# Substitutions in a minibinder against a 4'-phosphopantetheinyl transferase

The target was a 4'-phosphopantetheinyl transferase superfamily protein from Mucilaginibacter.

Target sequence: MISAGNDIVSFAEINPVRTTQPAFYKKFLTDIEVSQYQKLPGKLISFEHYVWLLWSAKEASFKHLQRFHPPLVFSPLKFVVTVDRAQKVDTLLDPDDIQPDTEYICYGQIIAAGAELSFESFLCSEYVHTVICDSMAAGKSHQGVRRIADPSPQHQSEKVREFCLEKLSRVKFEGKFDFIKSEHGVPSISDVQSGLTYPVSFSHHGQFVAYSFKM

Starting binder sequence: MSYDPSRGRGRWFQLFFELSGLDLDIDSPEFAALFEKFVAANPDEFAGDDNDADVDDDPGLIADFLDRYVA

This is the structural model for those sequences.
């Protein structure tokens, strides 16, 4: 069984002073996760961005695991993130795989609920977008980020679904797709013609909407 | 009150407990009353359907509320 999970954090929507206070971030980051920042190639990622990268990885992994374990509780200290490496993006080889505004990509692992997951985080000055990767096949994951004019909650939800459908039409030109939810509220893509379903994850924060799906 | 801890208000209730750092029992009426004040302080976040599992959490909202309540 395959799944999808993603999370986007708009840096415009966070409190940068509170983000760096131990009284705030220690509530969802372990001491090991905090100390690991010192081991990264410094200067590529600020500690503020690192805190929210870790948060986004925990959220993305929870959404991914939730499809397998609907009663799963999100206890952030039990989702342990390791960032393996970060790289600066100087050239994009395939725009559909990486957002054009991406400045850095971070790679890492999450241990939670008896599972080990891999993630990729795409960073620019405005946001971090984290997606859970299929460790067996990198080419099966599809993701995207879009800025929207009106960030109201209703508009965010509508716009991310429209955005995802645009991508789906490029992946399968003659396909007809709809979105469904499980009895536990977990979203999936339905191919109306075949009856097959595919995992999808939606996220929004501030002016940004994002998706990840496996097909 | 029935809370599903994996989605909607129940997910927020559980996260509010985890991130508040208060020395209160999750089952206490004092904690439930505090959470209802948090919900009332954030109507846009809680106006929607509680049946969505793909909702983004925001630890900053919890911290903002606690700063006002405890300060």
């Amino acid at each position: 069984m395959i799944s999808a999970g993603n999370d986007i954090v708009s840096f415009a929507e966070i409190n940068p002073v509170r983000t760096t206070q131990p009284a705030f971030y220690k509530k969802f980051l372990t001491d090991i996760e905090v100390s690991q920042y010192q081991k990264l190639p410094g200067k590529l990622i600020s500690f503020e961005h690192y805190v929210w990268l870790l948060w986004s990885a925990k959220e993305a992994s929870f959404k991914h695991l939730q499809r397998f374990h609907p009663p799963l509780v999100f206890s952030p200290l039990k989702f342990v993130v390791t960032v393996d490496r970060a790289q600066k993006v100087d050239t994009l080889l395939d725009p559909d795989d990486i957002q054009p505004d991406t400045e850095y990509i971070c790679y890492g692992q999450i241990i939670a609920a008896g599972a080990e997951l891999s993630f990729e985080s795409f960073l620019c000055s405005e946001y971090v977008h984290t997606v859970i990767c299929d460790s067996m096949a990198a080419g099966k994951s599809h993701q995207g980020v879009r800025r929207i004019a009106d960030p109201s909650p209703q508009h965010q939800s509508e716009k991310v679904r429209e955005f995802c459908l645009e991508k789906l039409s490029r992946v399968k030109f003659e396909g007809k797709f709809d979105f469904i939810k499980s009895e536990h509220g977990v979203p999936s893509i339905s191919d109306v013609q075949s009856g097959l379903t595919y995992p999808v994850s939606f996220s929004h924060h501030g002016q940004f909407v994002a998706y990840s799906f496996k097909m | 009150m029935s809370y599903d801890p994996s989605r909607g208000r129940g997910r927020w209730f559980q996260l509010f407990f985890e991130l508040s750092g208060l020395d209160l029992d999750i089952d206490s009426p004092e904690f439930a009353a505090l959470f209802e004040k948090f919900v009332a302080a954030n109507p846009d976040e809680f106006a929607g359907d509680d049946n969505d599992a793909d909702v983004d959490d925001d630890p900053g909202l919890i911290a903002d509320f606690l700063d006002r309540y405890v300060a």

All structures and effects on binding described here were computer predictions, not measurements.

## Step 1: p.Arg11Thr and p.Ala63Leu

Binder Arg11, in helix 1, formed a salt bridge with target Glu59 and leaned on Phe62; binder Ala63, in helix 3, lay against target Arg18 and Phe24. Replacing both was predicted to impair binding. Thr11 kept only the Phe62 contact, Leu63 reached target Lys27, and binder Ser6 lost its hydrogen bonds. Either substitution could have been responsible.

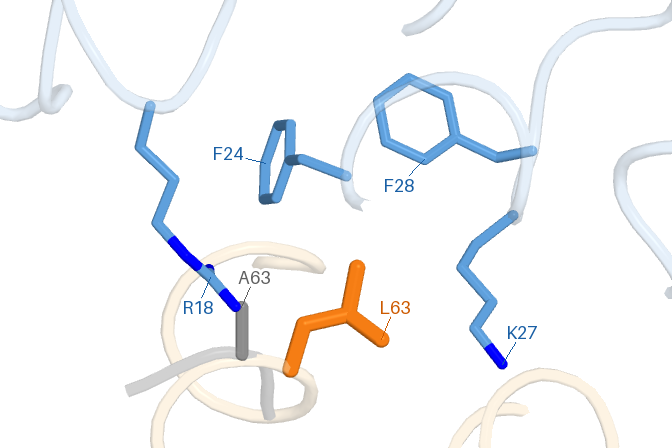
p.Ala63Leu beside target Arg18, Phe24, Lys27 and Phe28, with the old side chain gray, the new one orange and target residues blue. Dashes in these pictures mark polar contacts in a single prediction; the discussion ignores those that don't recur across predictions.

## Step 2: p.Ser6Asp and p.Ala63Leu

The same leucine was paired with a change at binder Ser6, a loop residue hydrogen-bonded to target Gln66 and Pro70. Predicted binding was severely impaired. Asp6 found no stable partner and its neighbours lost contacts, suggesting a loosened loop, although Leu63 may have shared the blame.

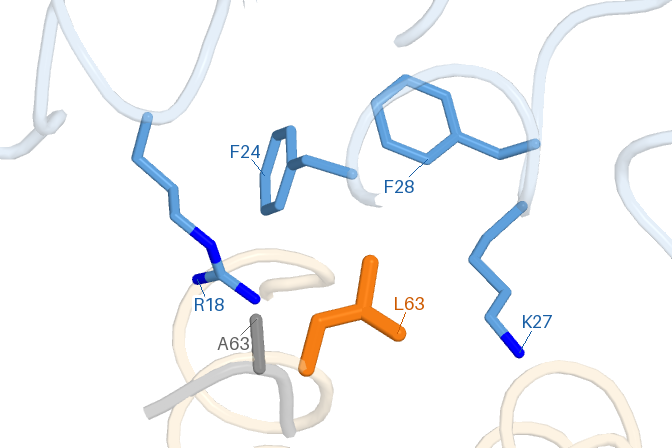
p.Ala63Leu with target Arg18, Phe24, Lys27 and Phe28.

## Step 3: p.Ala63Tyr

Here only binder Ala63, against target Arg18 and Phe24, changed. This was predicted to impair binding greatly. Tyrosine touched the same two residues, but the backbones of binder Leu19 and Ser20 lost their hydrogen bonds to target Lys27. The bulky ring probably disturbed how the helices sat.

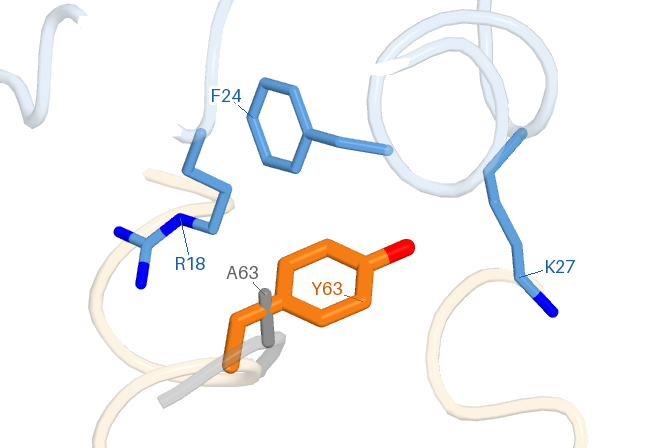
p.Ala63Tyr near target Arg18, Phe24 and Lys27.

## Step 4: p.Arg11Tyr and p.Ser20Gln

Binder Arg11 paired with target Glu59, and the backbone of binder Ser20 bonded to target Lys27. Substituting both was predicted to impair binding sharply. The binder could not be placed reliably, so its contacts offered no explanation.

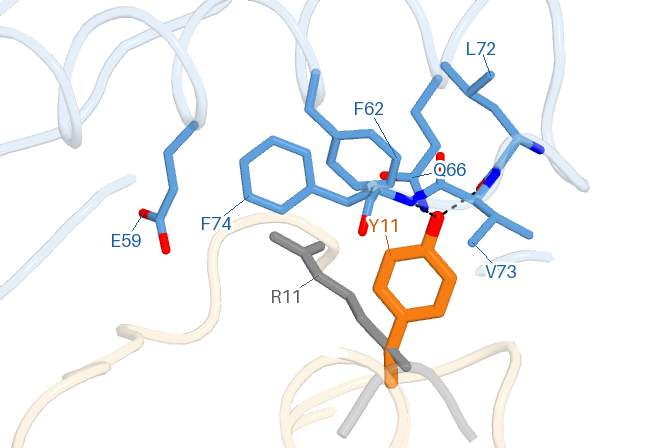
p.Arg11Tyr with target Glu59, Phe62, Gln66 and Leu72 to Phe74.

## Step 5: p.Arg11Met

Binder Arg11, touching target Glu59 and Phe62, was now replaced on its own. Predicted binding was essentially unchanged. Methionine gave up the salt bridge but stayed on Phe62, suggesting that a long, flexible side chain could suffice without the charge.

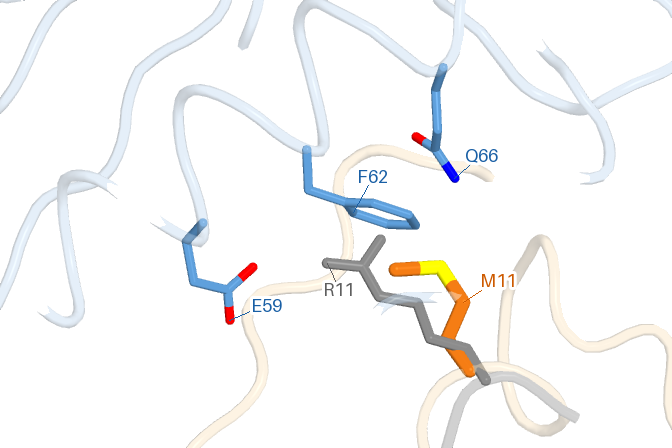
p.Arg11Met beside target Glu59, Phe62 and Gln66.

## Step 6: p.Arg7Gln

In the binder's opening loop, Arg7 hydrogen-bonded to the backbone of target Glu183 and His184. Glutamine made little difference to predicted binding. Its amide reproduced both bonds, which apparently needed no positive charge.

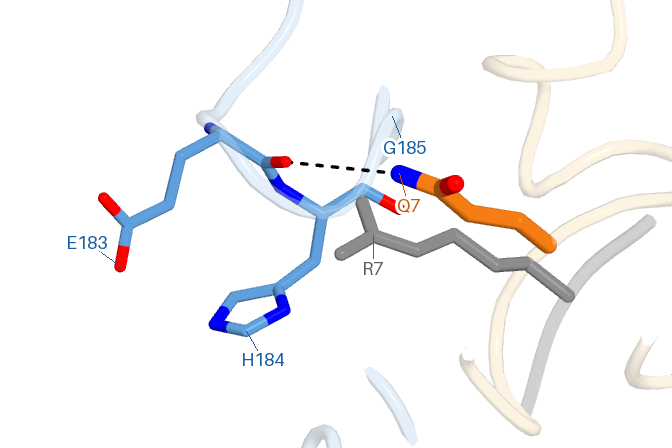
p.Arg7Gln next to target Glu183, His184 and Gly185.

## Step 7: p.Leu15Val and p.Gly60Glu

Binder Leu15 nestled against target Trp55, Phe74 and Pro76, while binder Gly60, in helix 3, only grazed target Arg18 and Phe24. The pair left predicted binding about level. The shorter Val15 retained just Phe74. Glu60 reached target Ile14, Phe24 and Trp52, bonded to the Asn15 backbone and formed a salt bridge with Arg18. Gain and loss may have cancelled.

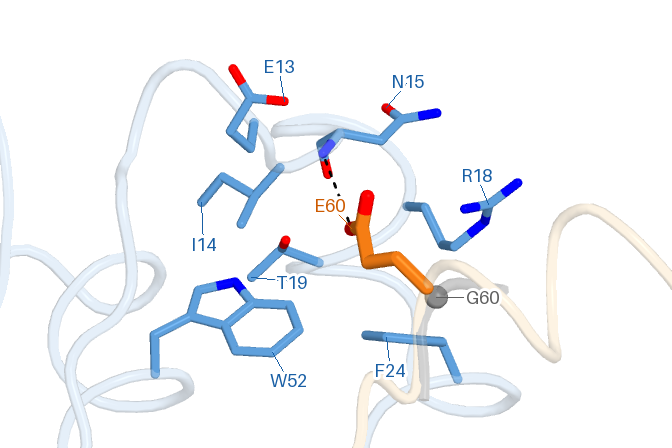
p.Gly60Glu among target Ile14, Asn15, Arg18, Phe24 and Trp52.

## Step 8: p.Asp56Glu and p.Pro59Lys

Binder Asp56, in a loop, engaged target Lys63, Ser203 and His204. Binder Pro59 sat among the target's aromatic Phe24, Phe28, Trp52 and Trp55. A large impairment of binding was predicted, and no trustworthy arrangement of the complex emerged. Burying a lysine among those rings would plausibly be costly, but neither substitution was tested alone.

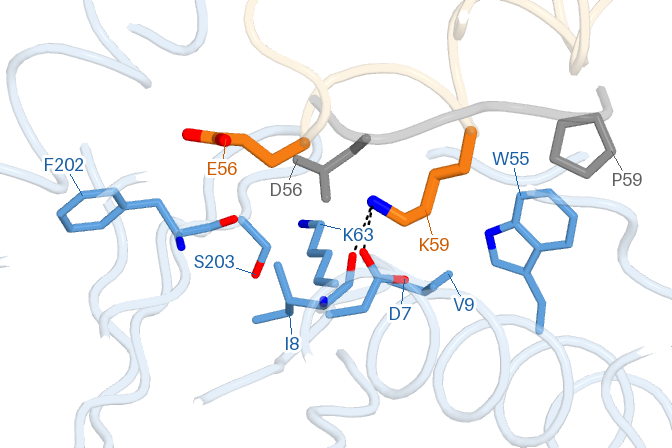
p.Asp56Glu and p.Pro59Lys, with target Asp7, Trp55, Lys63, Phe202 and Ser203.

## Step 9: p.Ala53Gln

The binder's loop residue Ala53 rested on target Gly185 and Val186, with a backbone-to-backbone hydrogen bond to Gly185. Glutamine was predicted to have no appreciable effect on binding. It added bonds to target Lys63 and Gln66, but binder Asp52, Asp54 and Asp56 each lost a contact, so the loop seemingly traded one set of interactions for another.

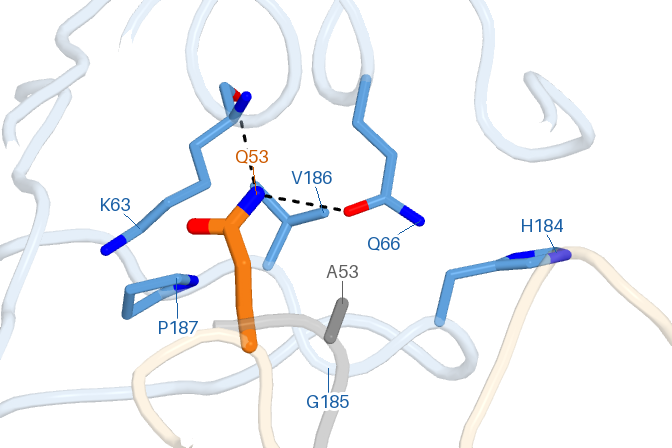
p.Ala53Gln with target Lys63, Gln66 and His184 to Pro187.

## Step 10: p.Arg11Lys and p.Ala63Gln

The starting binder still had Arg11 on target Glu59 and Phe62, and Ala63 on target Arg18 and Phe24. This pair of substitutions was predicted to improve binding, and both were carried forward into the best design so far. Lys11 preserved the salt bridge and also touched target Phe74. Gln63 added a hydrogen bond to target Lys27, perhaps fitting this partly polar patch better than leucine or tyrosine had. The credit could not be divided.

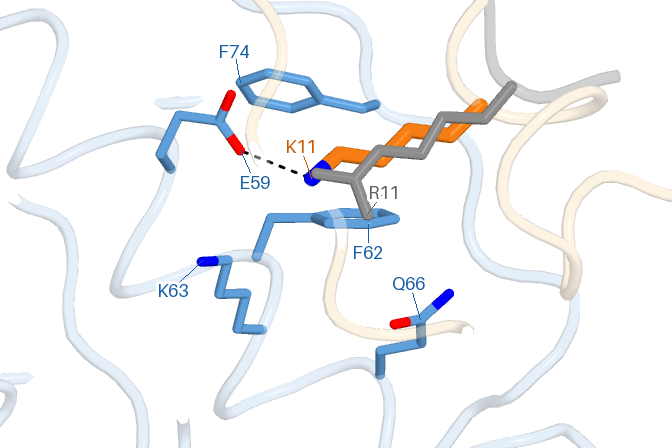
p.Arg11Lys beside target Glu59, Phe62, Lys63, Gln66 and Phe74.

## Step 11: p.Lys11Met and p.Ala53Gln

Binder Lys11 contacted target Glu59, Phe62 and Phe74, and binder Ala53 lay on target Gly185 and Val186. Methionine and glutamine had each been neutral in the starting design; together here, they were predicted to impair binding. Met11 held only Phe62. Gln53 again bonded to target Lys63, while binder Asp56 lost its salt bridge to that lysine. The two losses may have added up.

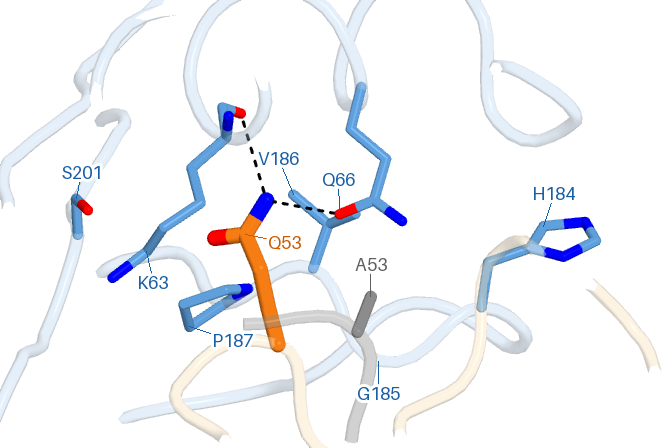
p.Ala53Gln near target Lys63, Gln66, Gly185, Val186 and Pro187.

## Step 12: p.Arg7Ala and p.Pro59Ile

Binder Arg7 touched target Glu183 and His184, and binder Pro59 occupied the target's aromatic cluster. The prediction was for impaired binding. Ala7 merely brushed His184, whereas Ile59 met all four rings. Proline's compact, rigid shape may have mattered, though the contacts did not establish that.

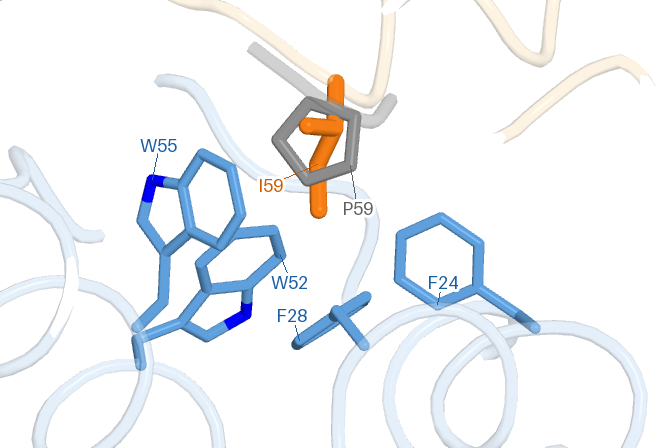
p.Pro59Ile among target Phe24, Phe28, Trp52 and Trp55.

## Step 13: p.Ser6Glu and p.Asp56Glu

Binder Ser6 now lay against target Pro70 and His184, while binder Asp56 bonded to target Lys63, Ser203 and His204. Two glutamates were predicted to impair binding drastically. Glu6 touched only target Pro71. Glu56 lost all three bonds and sat near the target's acidic Asp7 and Glu59. One extra methylene may have misplaced the carboxylate, although Glu6 could also have contributed.

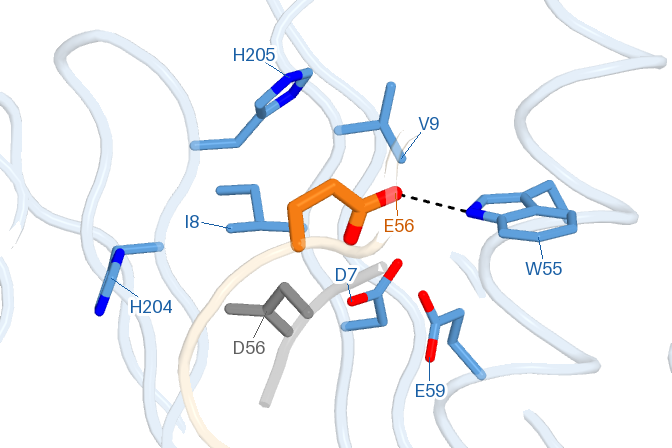
p.Asp56Glu with target Asp7, Trp55, Glu59, His204 and His205.

## Step 14: p.Asn51Thr and p.Gly60Tyr

Binder Asn51 skimmed target Lys181 and Gly185, and the backbone of binder Gly60 bonded to target Arg18. These substitutions were predicted to impair binding heavily. Thr51 bonded to Lys181, and Tyr60 pressed against target Asn15, Arg18, Phe24 and Trp52 without hydrogen bonding. Binder Gln63 lost its bond to target Lys27. The ring may have been too large, but the contacts left the cause unclear.

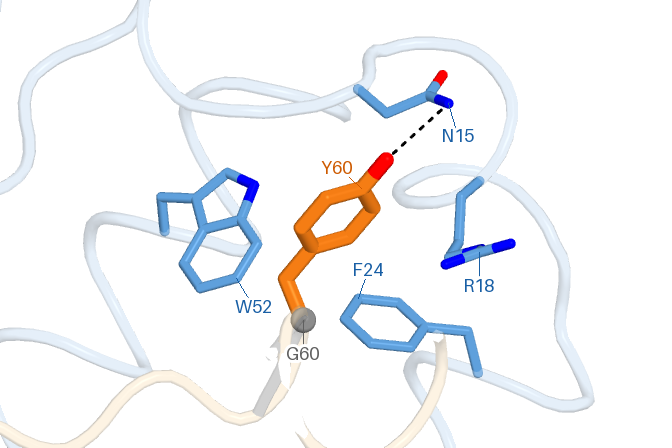
p.Gly60Tyr against target Asn15, Arg18, Phe24 and Trp52.

## Step 15: p.Asp57Lys

Binder Asp57 made a backbone hydrogen bond to target Glu59, with their two negative charges close together. Lysine was predicted to improve binding and joined the best design so far. Its backbone bonded to target Trp55 as well as Glu59, and binder Lys11 gained bonds to the backbone of target Pro70 and Leu72. Lys57 formed no salt bridge, so relief of repulsion was the likelier explanation.

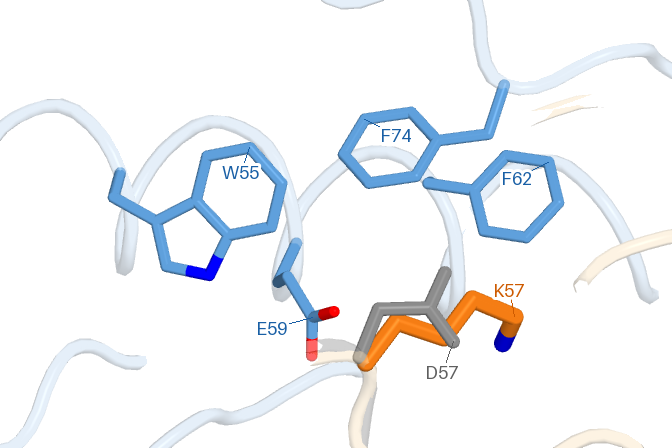
p.Asp57Lys near target Trp55, Glu59, Phe62 and Phe74.

## Step 16: p.Arg7Asp

Binder Arg7 retained just a hydrogen bond to the backbone of target Glu183. Reversing its charge scarcely altered predicted binding, and the substitution was not kept. Asp7 made no lasting contact with the target, suggesting that this binder position contributed little.

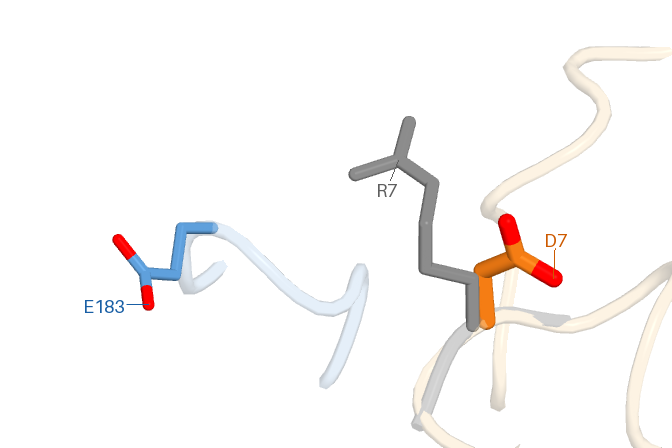
p.Arg7Asp and target Glu183.

## Step 17: p.Lys57Phe and p.Gly60His

Binder Lys57 bonded through its backbone to target Trp55 and Glu59, as binder Gly60 did to target Arg18. Replacing them was predicted to improve binding, and both substitutions were retained. Phe57 kept the Glu59 bond and settled against target Phe62 and Phe74. His60 filled the space beside target Ile14, Phe24 and Trp52, hydrogen-bonding to Arg18 and the Asn15 backbone. Unlike tyrosine, this smaller ring combined packing with polar bonds, which may have suited the site, though neither substitution was isolated.

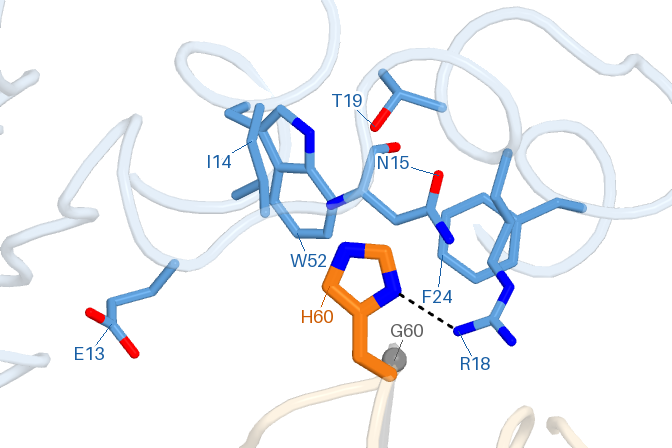
p.Gly60His among target Ile14, Asn15, Arg18, Phe24 and Trp52.

## The best design

The best design overall carried p.Arg11Lys, p.Asp57Phe, p.Gly60His and p.Ala63Gln. Its interface was modelled with confidence, and its predicted binding was greatly improved over the start.

Final binder sequence: MSYDPSRGRGKWFQLFFELSGLDLDIDSPEFAALFEKFVAANPDEFAGDDNDADVDFDPHLIQDFLDRYVA

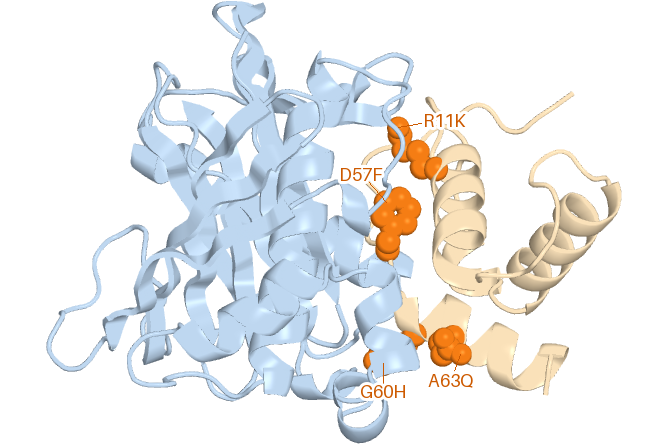
The whole final complex, with the target pale blue, the binder pale orange and side chains differing from the start as orange spheres.

## What the target wants from a binder

The predictions favored covering the target's aromatic surfaces: binder Pro59 among Phe24, Phe28, Trp52 and Trp55, binder Leu15 on Trp55, Phe74 and Pro76, and binder Phe57 on Phe62 and Phe74. Binder position 11 suited a long, flexible side chain, with lysine in the best design. At binder positions 60 and 63, the favored design placed medium-sized polar residues, histidine and glutamine, beside target Arg18 and Phe24.

Acids needed exact placement. The binder kept Asp56 against target Lys63 and Ser203, Asp52 against target Lys181, and the untested Asp64 and Asp67 against target Arg18. Binder position 7 was tolerant.

The clearest things to avoid in the binder were an acid at 57, beside target Glu59, and tyrosine at 63. On the weaker evidence of paired substitutions, the predictions also disfavored replacing Pro59, lengthening Asp56, acids at 6, leucine at 63, and tyrosine at 11 or 60.